# Mutating an antibody Fv against sporulation protein YqfC

The target was the sporulation protein YqfC, from an unclassified member of the Bacillota, and the binder was an antibody Fv.

Target sequence: MQREGSAVERERPSVAERLVHALDLPPEVLLNVPKTTLIGNVQVLVENHLGLLQYDPRAMRIRTARGELVITGAGLRIGSILPRELVVDGRIVHVELRR

Starting design: VH: EVQLVQSGAEVKKPGESLRISCKGSGYTFTKYVIEWVRQMPGKGLEWMGDIDPEDSYTNYSPSFQGHVTISADKSISTAYLQWSSLKASDTAMYYCARRGIVDSYGDIYWGQGTLVTVSS VL: DIVMTQTPLSLPVTPGEPASISCKSSQSSQLLKYIPNPYTWYLQKPGQSPQLLIYWVSNRYSGVPDRFSGSGSGTDFTLKISRVEAEDVGVYYCQNHFGPLVTFGQGTKLEIK

Folding the sequences together gives this model.
């Protein structure tokens, strides 16, 4: 069961948004927004990413439809990378969405 | 003005220890990575490793891992490159350079170099 | 590990003529679909520290003349000098930064013939 109505996820009302409610689908799939999942301070999962802009062990910059996701820390590495999913492992110190 | 000033030339014998330094000025030292680069006489540039002075997180080239120590003292804006036992093959020019952490790749400055000569 | 191969290693050029230096990475092209492979070009003039020319493949550093240009994608990158001048003499290095590793090419020595 997915939910809508997170204050962070609302950029613009649309027909697709109404259909998400009716179809019980994850809103980020239908609204084409990034979904970022932080697991403690050791992992970030980014869904619906648009690729990396920076790849090094102290900073990763990930392009999304809503801006750049900037992850800083130490020992950062790519745990996995797929067309729609990106996993960053390491010691996570800061996560910021930059418009 | 951003500057990286390195310690003076060294003449050493095999088996001796050595620490050379790189002092940053004109900027916030802990906001940048310090890299070390070796250039053997007549040869190209070789990346040795780098350090974030804020937390001392350090990466080494596999070629230099275990052969040198990179460290920093952020209270005096200084990074160090150190050998516990020098070899003649350590004779080279050593440069430090600073590099940005987030989207600052064009914000690079180099020190003047430190010549280390190791001979009997 | 990543190997950076520069071609040519020696480049004698008549003043006023163009020059081109190639740099190739051993990096897997499959990963480059998602992971950036930024290239940096340095010039080391005789007796000097390296100086930045081009960063992130094609961006000229402040103060670098526009006769210098960088281009490329994937594993193949090129530095071009449209019209070589006497002050351009020195050794040119490409550099790659991939994950925790920074790697230099072997260098290309540019000389006036």
């Amino acid at each position: 069961m997915q939910r809508e109505g997170s204050a962070v996820e609302r950029e613009r009302p649309s027909v697709a948004e109404r259909l998400v409610h009716a179809l019980d689908l994850p809103p980020e799939v239908l609204l084409n927004v990034p979904k970022t999942t932080l697991i403690g301070n050791v992992q970030v999962l980014v869904e619906n990413h648009l690729g990396l802009l920076q790849y090094d062990p102290r900073a990763m910059r990930i392009r999304t439809a809503r801006g750049e996701l900037v992850i800083t820390g130490a020992g950062l590495r790519i745990g996995s990378i797929l067309p729609r999913e990106l996993v960053v492992d390491g010691r996570i110190v800061h996560v910021e969405l930059r418009r | 003005e951003v500057q990286l000033v390195q310690s003076g030339a060294e003449v050493k014998k095999p088996g001796e220890s050595l620490r050379i330094s790189c002092k940053g000025s004109g900027y916030t030292f802990t906001k940048y990575v310090i890299e070390w680069v070796r250039q053997m006489p007549g040869k190209g540039l070789e990346w040795m490793g780098d350090i974030d002075p804020e937390d001392s997180y350090t990466n080494y080239s596999p070629s230099f891992q275990g052969h040198v120590t990179i460290s920093a003292d952020k209270s005096i804006s200084t990074a160090y490159l150190q050998w516990s036992s020098l070899k003649a093959s350590d004779t080279a020019m050593y440069y430090c350079a600073r590099r940005g952490i987030v989207d600052s790749y064009g914000d690079i400055y180099w020190g003047q170099g430190t010549l280390v000569t190791v001979s009997s | 590990d990543i190997v950076m191969t520069q071609t040519p290693l020696s480049l004698p050029v008549t003043p006023g003529e163009p020059a081109s230096i190639s740099c190739k990475s051993s990096q897997s092209s499959q990963l480059l679909k998602y992971i950036p492979n930024p290239y940096t070009w340095y010039l080391q003039k005789p007796g000097q520290s390296p100086q930045l020319l081009i960063y992130w493949v094609s961006n000229r550093y402040s103060g670098v003349p526009d006769r210098f240009s960088g281009s490329g994608s994937g594993t193949d990158f090129t530095l071009k000098i449209s019209r070589v001048e006497a002050e351009d003499v020195g050794v040119y290095y490409c550099q790659n930064h991939f994950g925790p590793l920074v790697t230099f090419g072997q260098g290309t020595k540019l000389e006036i013939k």

Every structure and every effect on binding described here came from a prediction, so each is a plausible estimate and none is a measurement. Residues are numbered sequentially along each chain, not by an antibody scheme, and those of the binder are marked heavy or light.

The starting design sat across the target's Leu52 to Arg58 stretch. The light chain made backbone hydrogen bonds to target Leu52 and Tyr55 and covered nearby hydrophobic side chains. The heavy chain's three binding loops, or CDRs, gathered around target Arg58, and CDR-H3 also reached target Gln54, Arg61 and Arg98. Each variant was built on and compared with the baseline, the best design up to that point.

## 1. Light Pro38→Leu + light Pro100→Asp

Light Pro38, in CDR-L1, had no lasting contact with the target, while light Pro100, in CDR-L3, rested against target Pro57. The pair was computed to be strongly unfavorable and was dropped.

No reliable binding pose emerged. Proline restricts the backbone, so either mutation may have loosened a loop, and aspartate also brought a charge to a nonpolar contact. The two effects could not be separated.

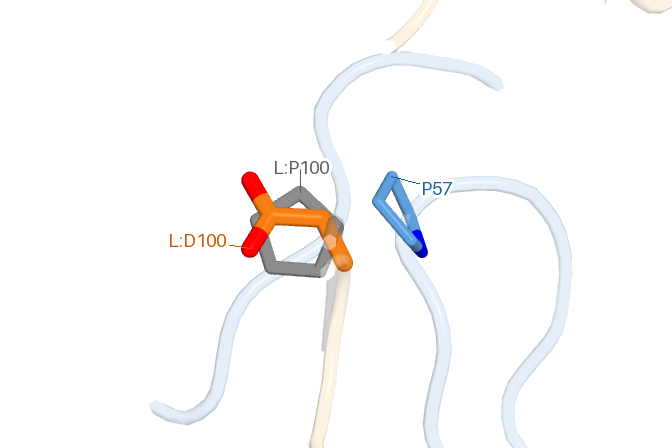
Light Pro100→Asp is shown beside target Pro57, with the old side chain in gray, the new one in orange and the target in blue. Only one of the repeated predictions is pictured each time, with dashes for its possible hydrogen bonds; the discussion ignores those that don't recur across predictions.

## 2. Heavy Asp50→Gly

Heavy Asp50, in CDR-H2, formed a salt bridge with target Arg58. Glycine here was computed to be highly unfavorable, so the baseline stood.

The Fv could no longer be placed with confidence. Removing the side chain took away a partner for the arginine and put nothing in its place, which may have left a gap or made the loop too flexible.

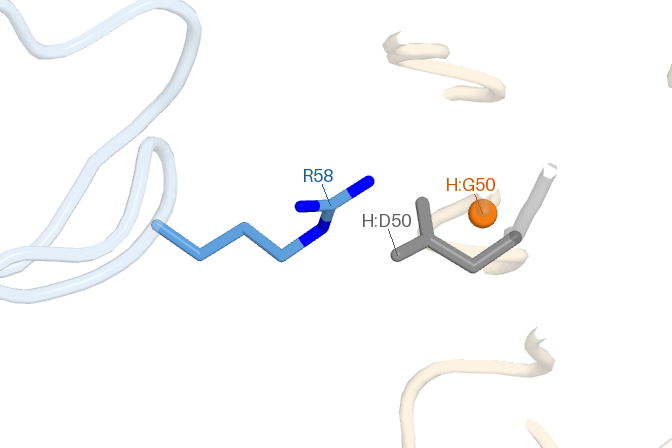
Heavy Asp50→Gly is shown with target Arg58.

## 3. Heavy Asp50→Leu + heavy Asp103→His

Heavy Asp50 paired with target Arg58. Heavy Asp103, in CDR-H3, formed salt bridges with target Arg61 and Arg98, and its backbone hydrogen-bonded to target Gln54. Replacing both was computed to be very unfavorable, and neither mutation was kept.

The pose was too uncertain to interpret. Losing two negative charges on an arginine-rich surface was a plausible cause, though the share of each mutation remained unknown.

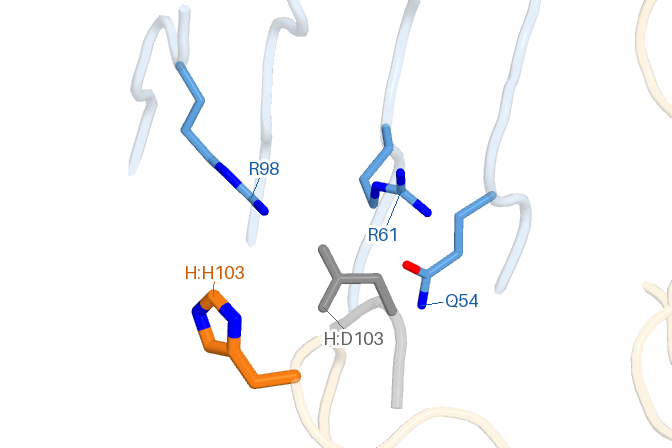
Heavy Asp103→His, laid onto the earlier design's pose, is shown with target Gln54, Arg61 and Arg98.

## 4. Heavy Val102→Ile + heavy Asp103→Glu

In CDR-H3, heavy Val102 lay against target Arg61 and Val70, next to heavy Asp103 and its bonds to target Gln54, Arg61 and Arg98. Enlarging each by one carbon was computed to be roughly neutral, and the baseline stayed.

Heavy Ile102 touched target Ala59 and Thr72 instead, and heavy Glu103 retained only the salt bridge to target Arg98. This part of the loop seemed able to exchange one set of contacts for another at little cost.

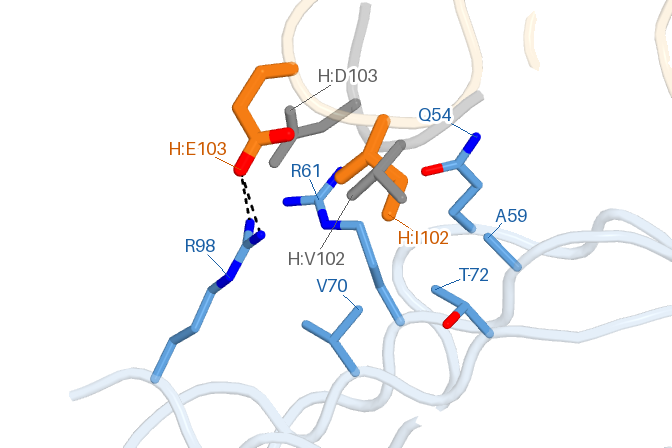
Heavy Val102→Ile + heavy Asp103→Glu are shown among target Gln54, Ala59, Arg61, Val70, Thr72 and Arg98.

## 5. Light Gly99→Ser

Light Gly99, in CDR-L3, shared a backbone-to-backbone hydrogen bond with target Tyr55. The serine variant was computed to be strongly unfavorable and was discarded.

It gave no dependable pose. A backbone bond can still depend on the residue that makes it: glycine allows close approach and backbone angles that other residues resist, and the loop may have relied on either property.

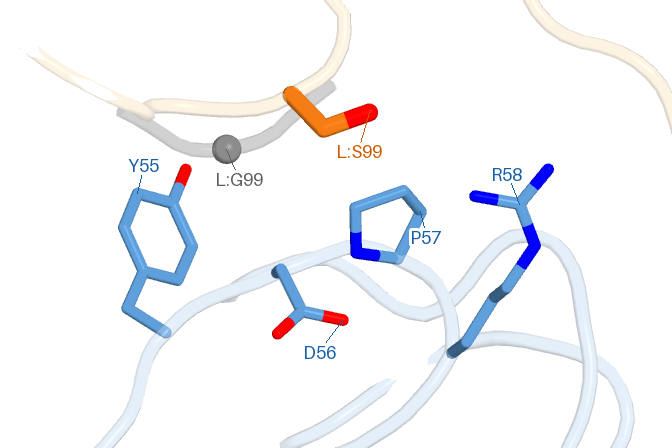
Light Gly99→Ser, laid onto the earlier design's pose, is shown with target Tyr55, Asp56, Pro57 and Arg58.

## 6. Light Tyr34→Phe

Light Tyr34, in CDR-L1, nestled against target Ile81, Leu82 and Pro83, and its backbone bonded to that of target Leu52. Removing its hydroxyl was computed to make little difference, so tyrosine was retained.

Phenylalanine reproduced all of these contacts. That suggested that the ring and the backbone did the work, as would be expected on a hydrophobic patch.

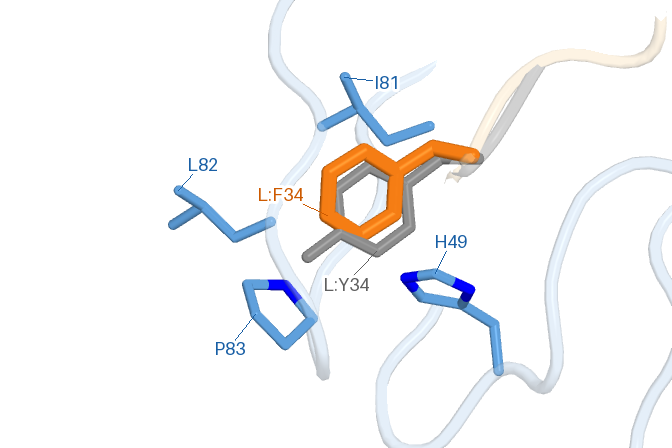
Light Tyr34→Phe is shown with target His49, Ile81, Leu82 and Pro83.

## 7. Heavy Ser104→Pro + light Pro36→Glu

Heavy Ser104, in CDR-H3, made no consistent contact with the target. Light Pro36, in CDR-L1, lay along target Leu52, Leu53, Gln54 and Tyr55. Together the mutations were computed to be strongly favorable, and both entered the baseline.

Light Glu36 stayed against target Leu53 and gained a salt bridge to target Arg63 and a backbone-to-backbone hydrogen bond with target Leu52. Unlike proline, glutamate has an amide hydrogen to offer to a strand. Heavy Pro104 settled against target Gln54 and may have stiffened its loop.

Nearby, heavy Tyr105 lost contact with target Gln54, and heavy Asp103 no longer sat near the like charge of target Glu68. Neither mutation was tried alone, so the gain belonged to the pair.

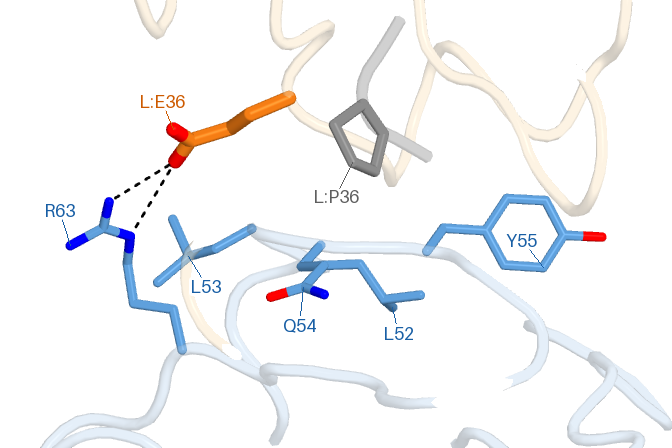
Light Pro36→Glu is shown with target Leu52, Leu53, Gln54, Tyr55 and Arg63.

## 8. Heavy Arg99→His + heavy Ile101→Val

In CDR-H3, heavy Arg99 held a positive charge close to target Arg58. Heavy Ile101 touched the same arginine and bonded through its backbone to target Gln54. The variant was computed to be about level with the baseline and was not adopted.

Heavy Val101 preserved both contacts, while heavy His99 made no stable one. Relieving a repulsion might have been expected to help, but acidic residues nearby may already have offset it.

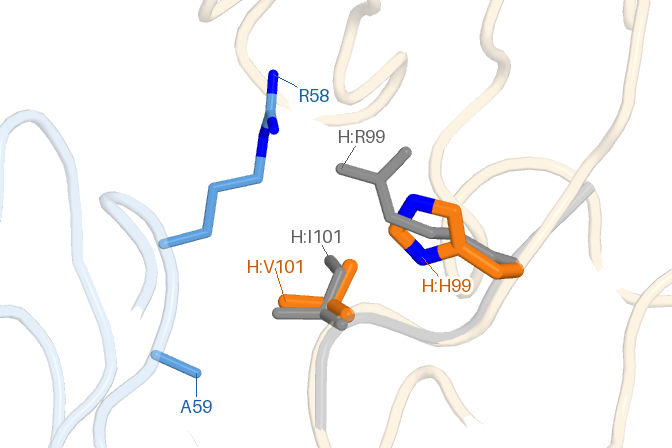
Heavy Arg99→His + heavy Ile101→Val are shown with target Arg58 and Ala59.

## 9. Heavy Tyr57→Pro

In the baseline, heavy Tyr57 of CDR-H2 leaned on target Pro57 and Arg58 and made a backbone hydrogen bond to the latter. Proline was computed to be essentially neutral, which left the baseline unchanged.

The packing disappeared, but the hydrogen bond survived. The aromatic ring therefore seemed to contribute less than its contacts implied, unless proline's rigidity made up for the loss.

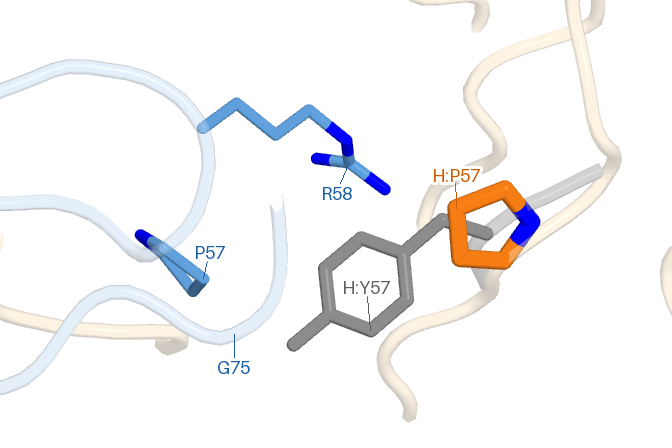
Heavy Tyr57→Pro is shown with target Pro57, Arg58 and Gly75.

## 10. Light Gly99→Asp

Light Gly99 still made its backbone bond with target Tyr55. Aspartate was computed to be unfavorable by a wide margin, and glycine stayed.

As with serine, the predicted complex was unreliable. Repulsion from target Asp56 may have contributed, but uncharged serine had also fared badly, so the loss of glycine itself was the simpler explanation.

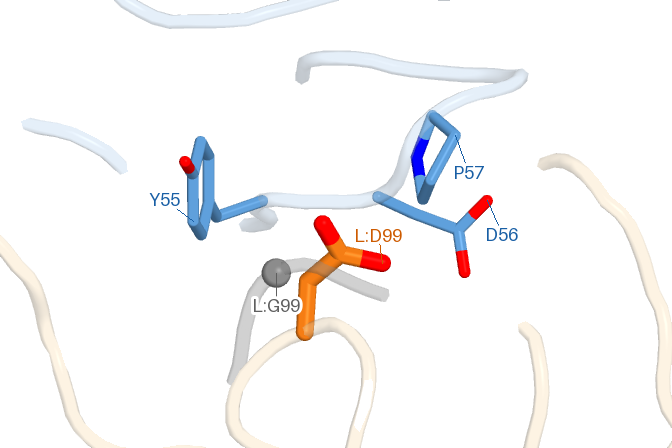
Light Gly99→Asp is shown with target Tyr55, Asp56 and Pro57.

## 11. Heavy Tyr57→Asn + light Tyr34→Asp

Heavy Tyr57 contacted target Pro57 and Arg58, while light Tyr34 bonded to target Leu52 and covered target Ile81, Leu82 and Pro83. Exchanging both rings for small polar groups was computed to be highly unfavorable, and the variant was set aside.

There was no trustworthy pose to inspect. Since heavy position 57 had tolerated losing its ring, suspicion fell on light Asp34, a charge facing a hydrophobic patch. A cost from the asparagine could not be excluded.

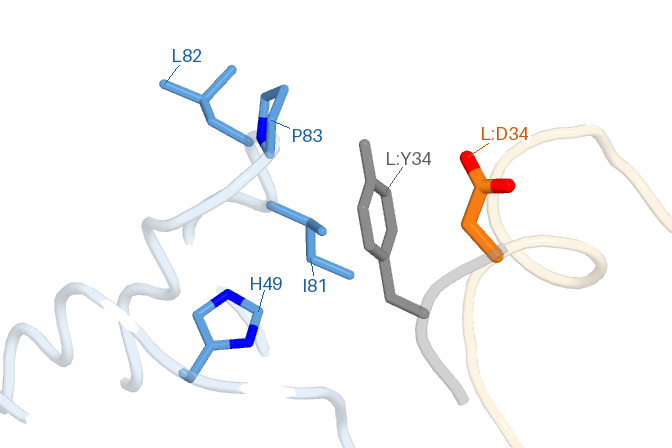
Light Tyr34→Asp is shown with target His49, Ile81, Leu82 and Pro83.

## 12. Heavy Asp103→Thr

In this baseline, heavy Asp103 had a salt bridge to target Arg61 and a backbone hydrogen bond to target Gln54. The computed effect of threonine was negligible, and the mutation was not carried forward.

Heavy Thr103 kept the backbone bond and met target Arg61 with a hydrogen bond. A neutral polar group apparently served as well as a charge here, perhaps because exposure to water weakens salt bridges.

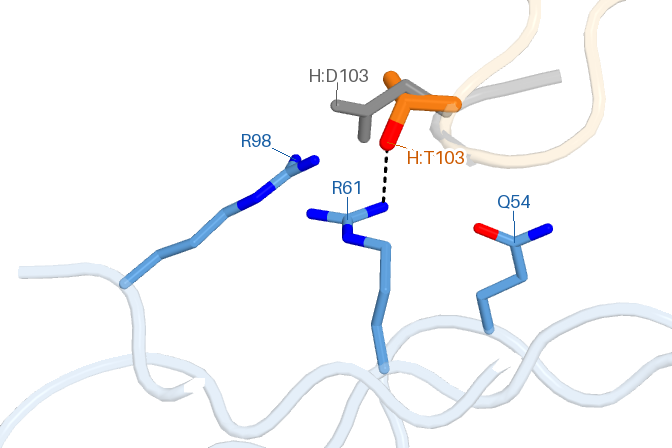
Heavy Asp103→Thr is shown with target Gln54, Arg61 and Arg98.

## 13. Heavy Val33→Met + heavy Asp50→Thr

Both residues met target Arg58, heavy Val33 of CDR-H1 by packing and heavy Asp50 by its salt bridge. The combination was computed to be neither favorable nor unfavorable, so the baseline held.

Heavy Met33 still touched the arginine, and heavy Thr50 had no persistent contact. Target Arg58 formed salt bridges with heavy Asp52 and Asp55 instead, lost its bond to heavy Tyr57 and its packing with heavy Ile101, and no longer lay near heavy Arg99. This change of partners may explain why losing heavy Asp50 was tolerated here but not in the glycine or leucine variants. Whether methionine or threonine enabled it was unresolved.

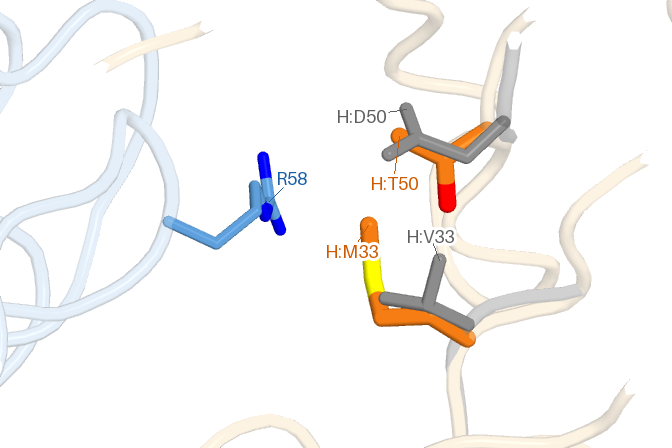
Heavy Val33→Met + heavy Asp50→Thr are shown with target Arg58.

## 14. Light Gly99→Tyr

This mutation put an aromatic ring on light Gly99, the backbone partner of target Tyr55. It was computed to be unfavorable, though less severely than serine or aspartate, and was rejected.

Light Tyr99 lay against target Asp56 and Pro57, but the backbone bond was gone, as were the contacts of light His97 and Pro100 with those two residues. Elsewhere, heavy Arg99 gained a salt bridge to target Asp56, light Leu31 reached target Ile81, and light Trp56 reached target Arg61. The new contacts probably repaid only part of the cost of disturbing CDR-L3.

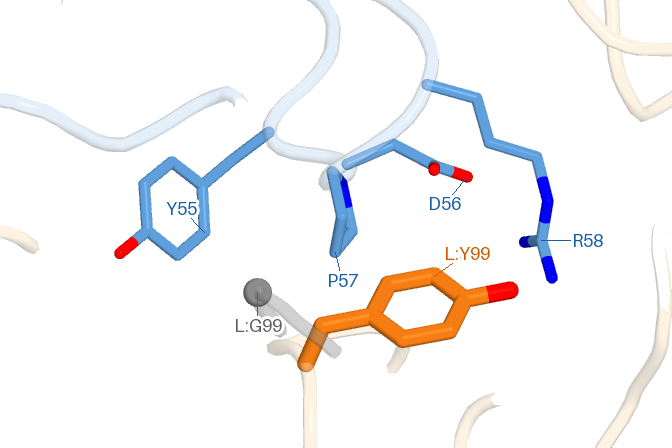
Light Gly99→Tyr is shown with target Tyr55, Asp56, Pro57 and Arg58.

## 15. Heavy Thr58→Val

Heavy Thr58, in CDR-H2, only grazed target Arg58. Valine was computed to leave binding about the same and was not kept.

Its contact was just as marginal, and neighboring heavy Tyr57 stopped packing against the arginine. A side chain of similar shape at the rim of the interface presumably had little to alter.

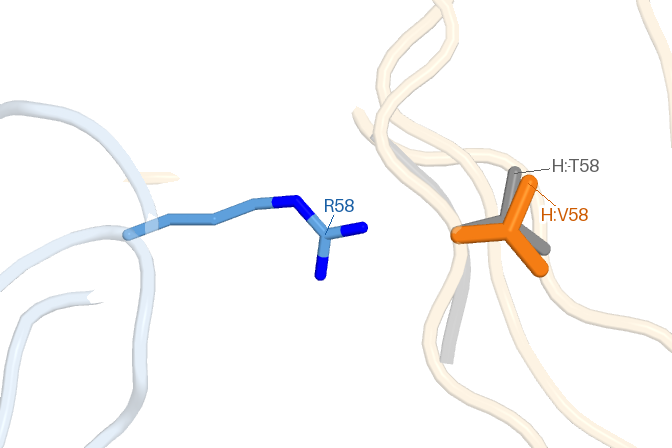
Heavy Thr58→Val is shown with target Arg58.

## 16. Heavy Asp52→Ser

Heavy Asp52, in CDR-H2, sat against target Arg58 without forming a salt bridge in the baseline. Serine was computed to be favorable and joined the baseline.

Heavy Ser52 made a hydrogen bond to the arginine. A carboxylate is costly to pull out of water unless it pairs well, so a small hydroxyl in a bonding position probably suited this spot better.

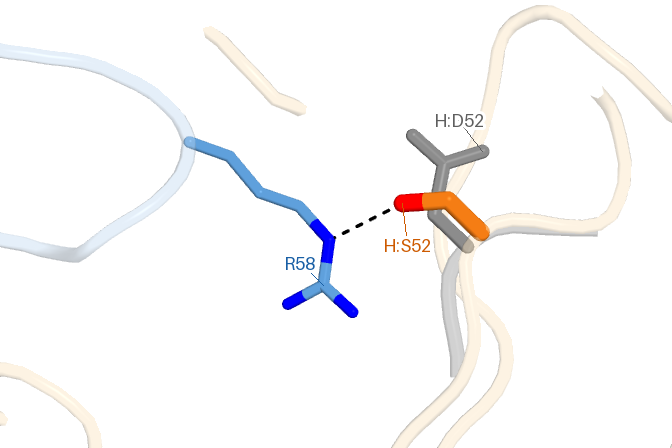
Heavy Asp52→Ser is shown with target Arg58.

## The resulting design

The best design was variant 16, which carried heavy Asp52→Ser + heavy Ser104→Pro + light Pro36→Glu. It was computed to be far more favorable than the start, and its interface was predicted with confidence.

Final design: VH: EVQLVQSGAEVKKPGESLRISCKGSGYTFTKYVIEWVRQMPGKGLEWMGDISPEDSYTNYSPSFQGHVTISADKSISTAYLQWSSLKASDTAMYYCARRGIVDPYGDIYWGQGTLVTVSS VL: DIVMTQTPLSLPVTPGEPASISCKSSQSSQLLKYIENPYTWYLQKPGQSPQLLIYWVSNRYSGVPDRFSGSGSGTDFTLKISRVEAEDVGVYYCQNHFGPLVTFGQGTKLEIK

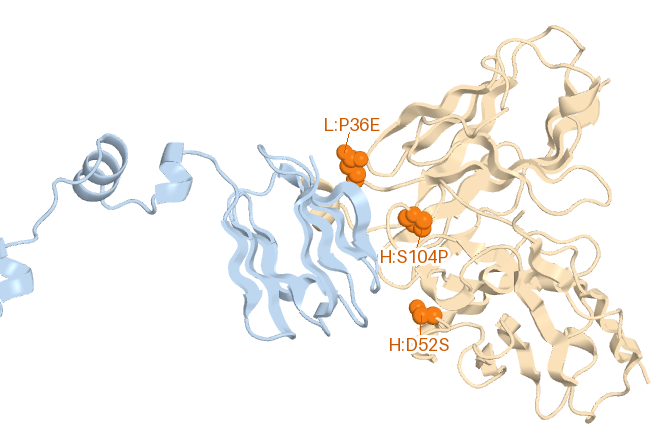
The whole final complex is shown with the target in pale blue, the binder in pale orange and the side chains that differ from the start as orange spheres.

## What this target wants from a binder

Along the target's Leu52 to Tyr55 strand, the predictions favored backbone hydrogen bonds, supplied by light positions 34, 36 and 99 and heavy positions 101 and 103. They favored glycine at light 99 and accepted either tyrosine or phenylalanine at light 34, over target Ile81 to Pro83. The largest predicted gain combined glutamate at light 36, facing target Arg63, with proline at heavy 104, against target Gln54.

The target's arginines were best served by well-placed polar partners: aspartate at heavy 50 with serine at heavy 52 for Arg58, and aspartate or threonine at heavy 103 for Arg61. Heavy positions 57, 58, 99, 101 and 102 each tolerated a change without benefit.

The predictions argued against replacing light Gly99, and against removing heavy Asp50 unless another acid took over at target Arg58. Less certainly, because the mutations came in pairs, they also disfavored aspartate on the nonpolar contacts of light positions 34 and 100.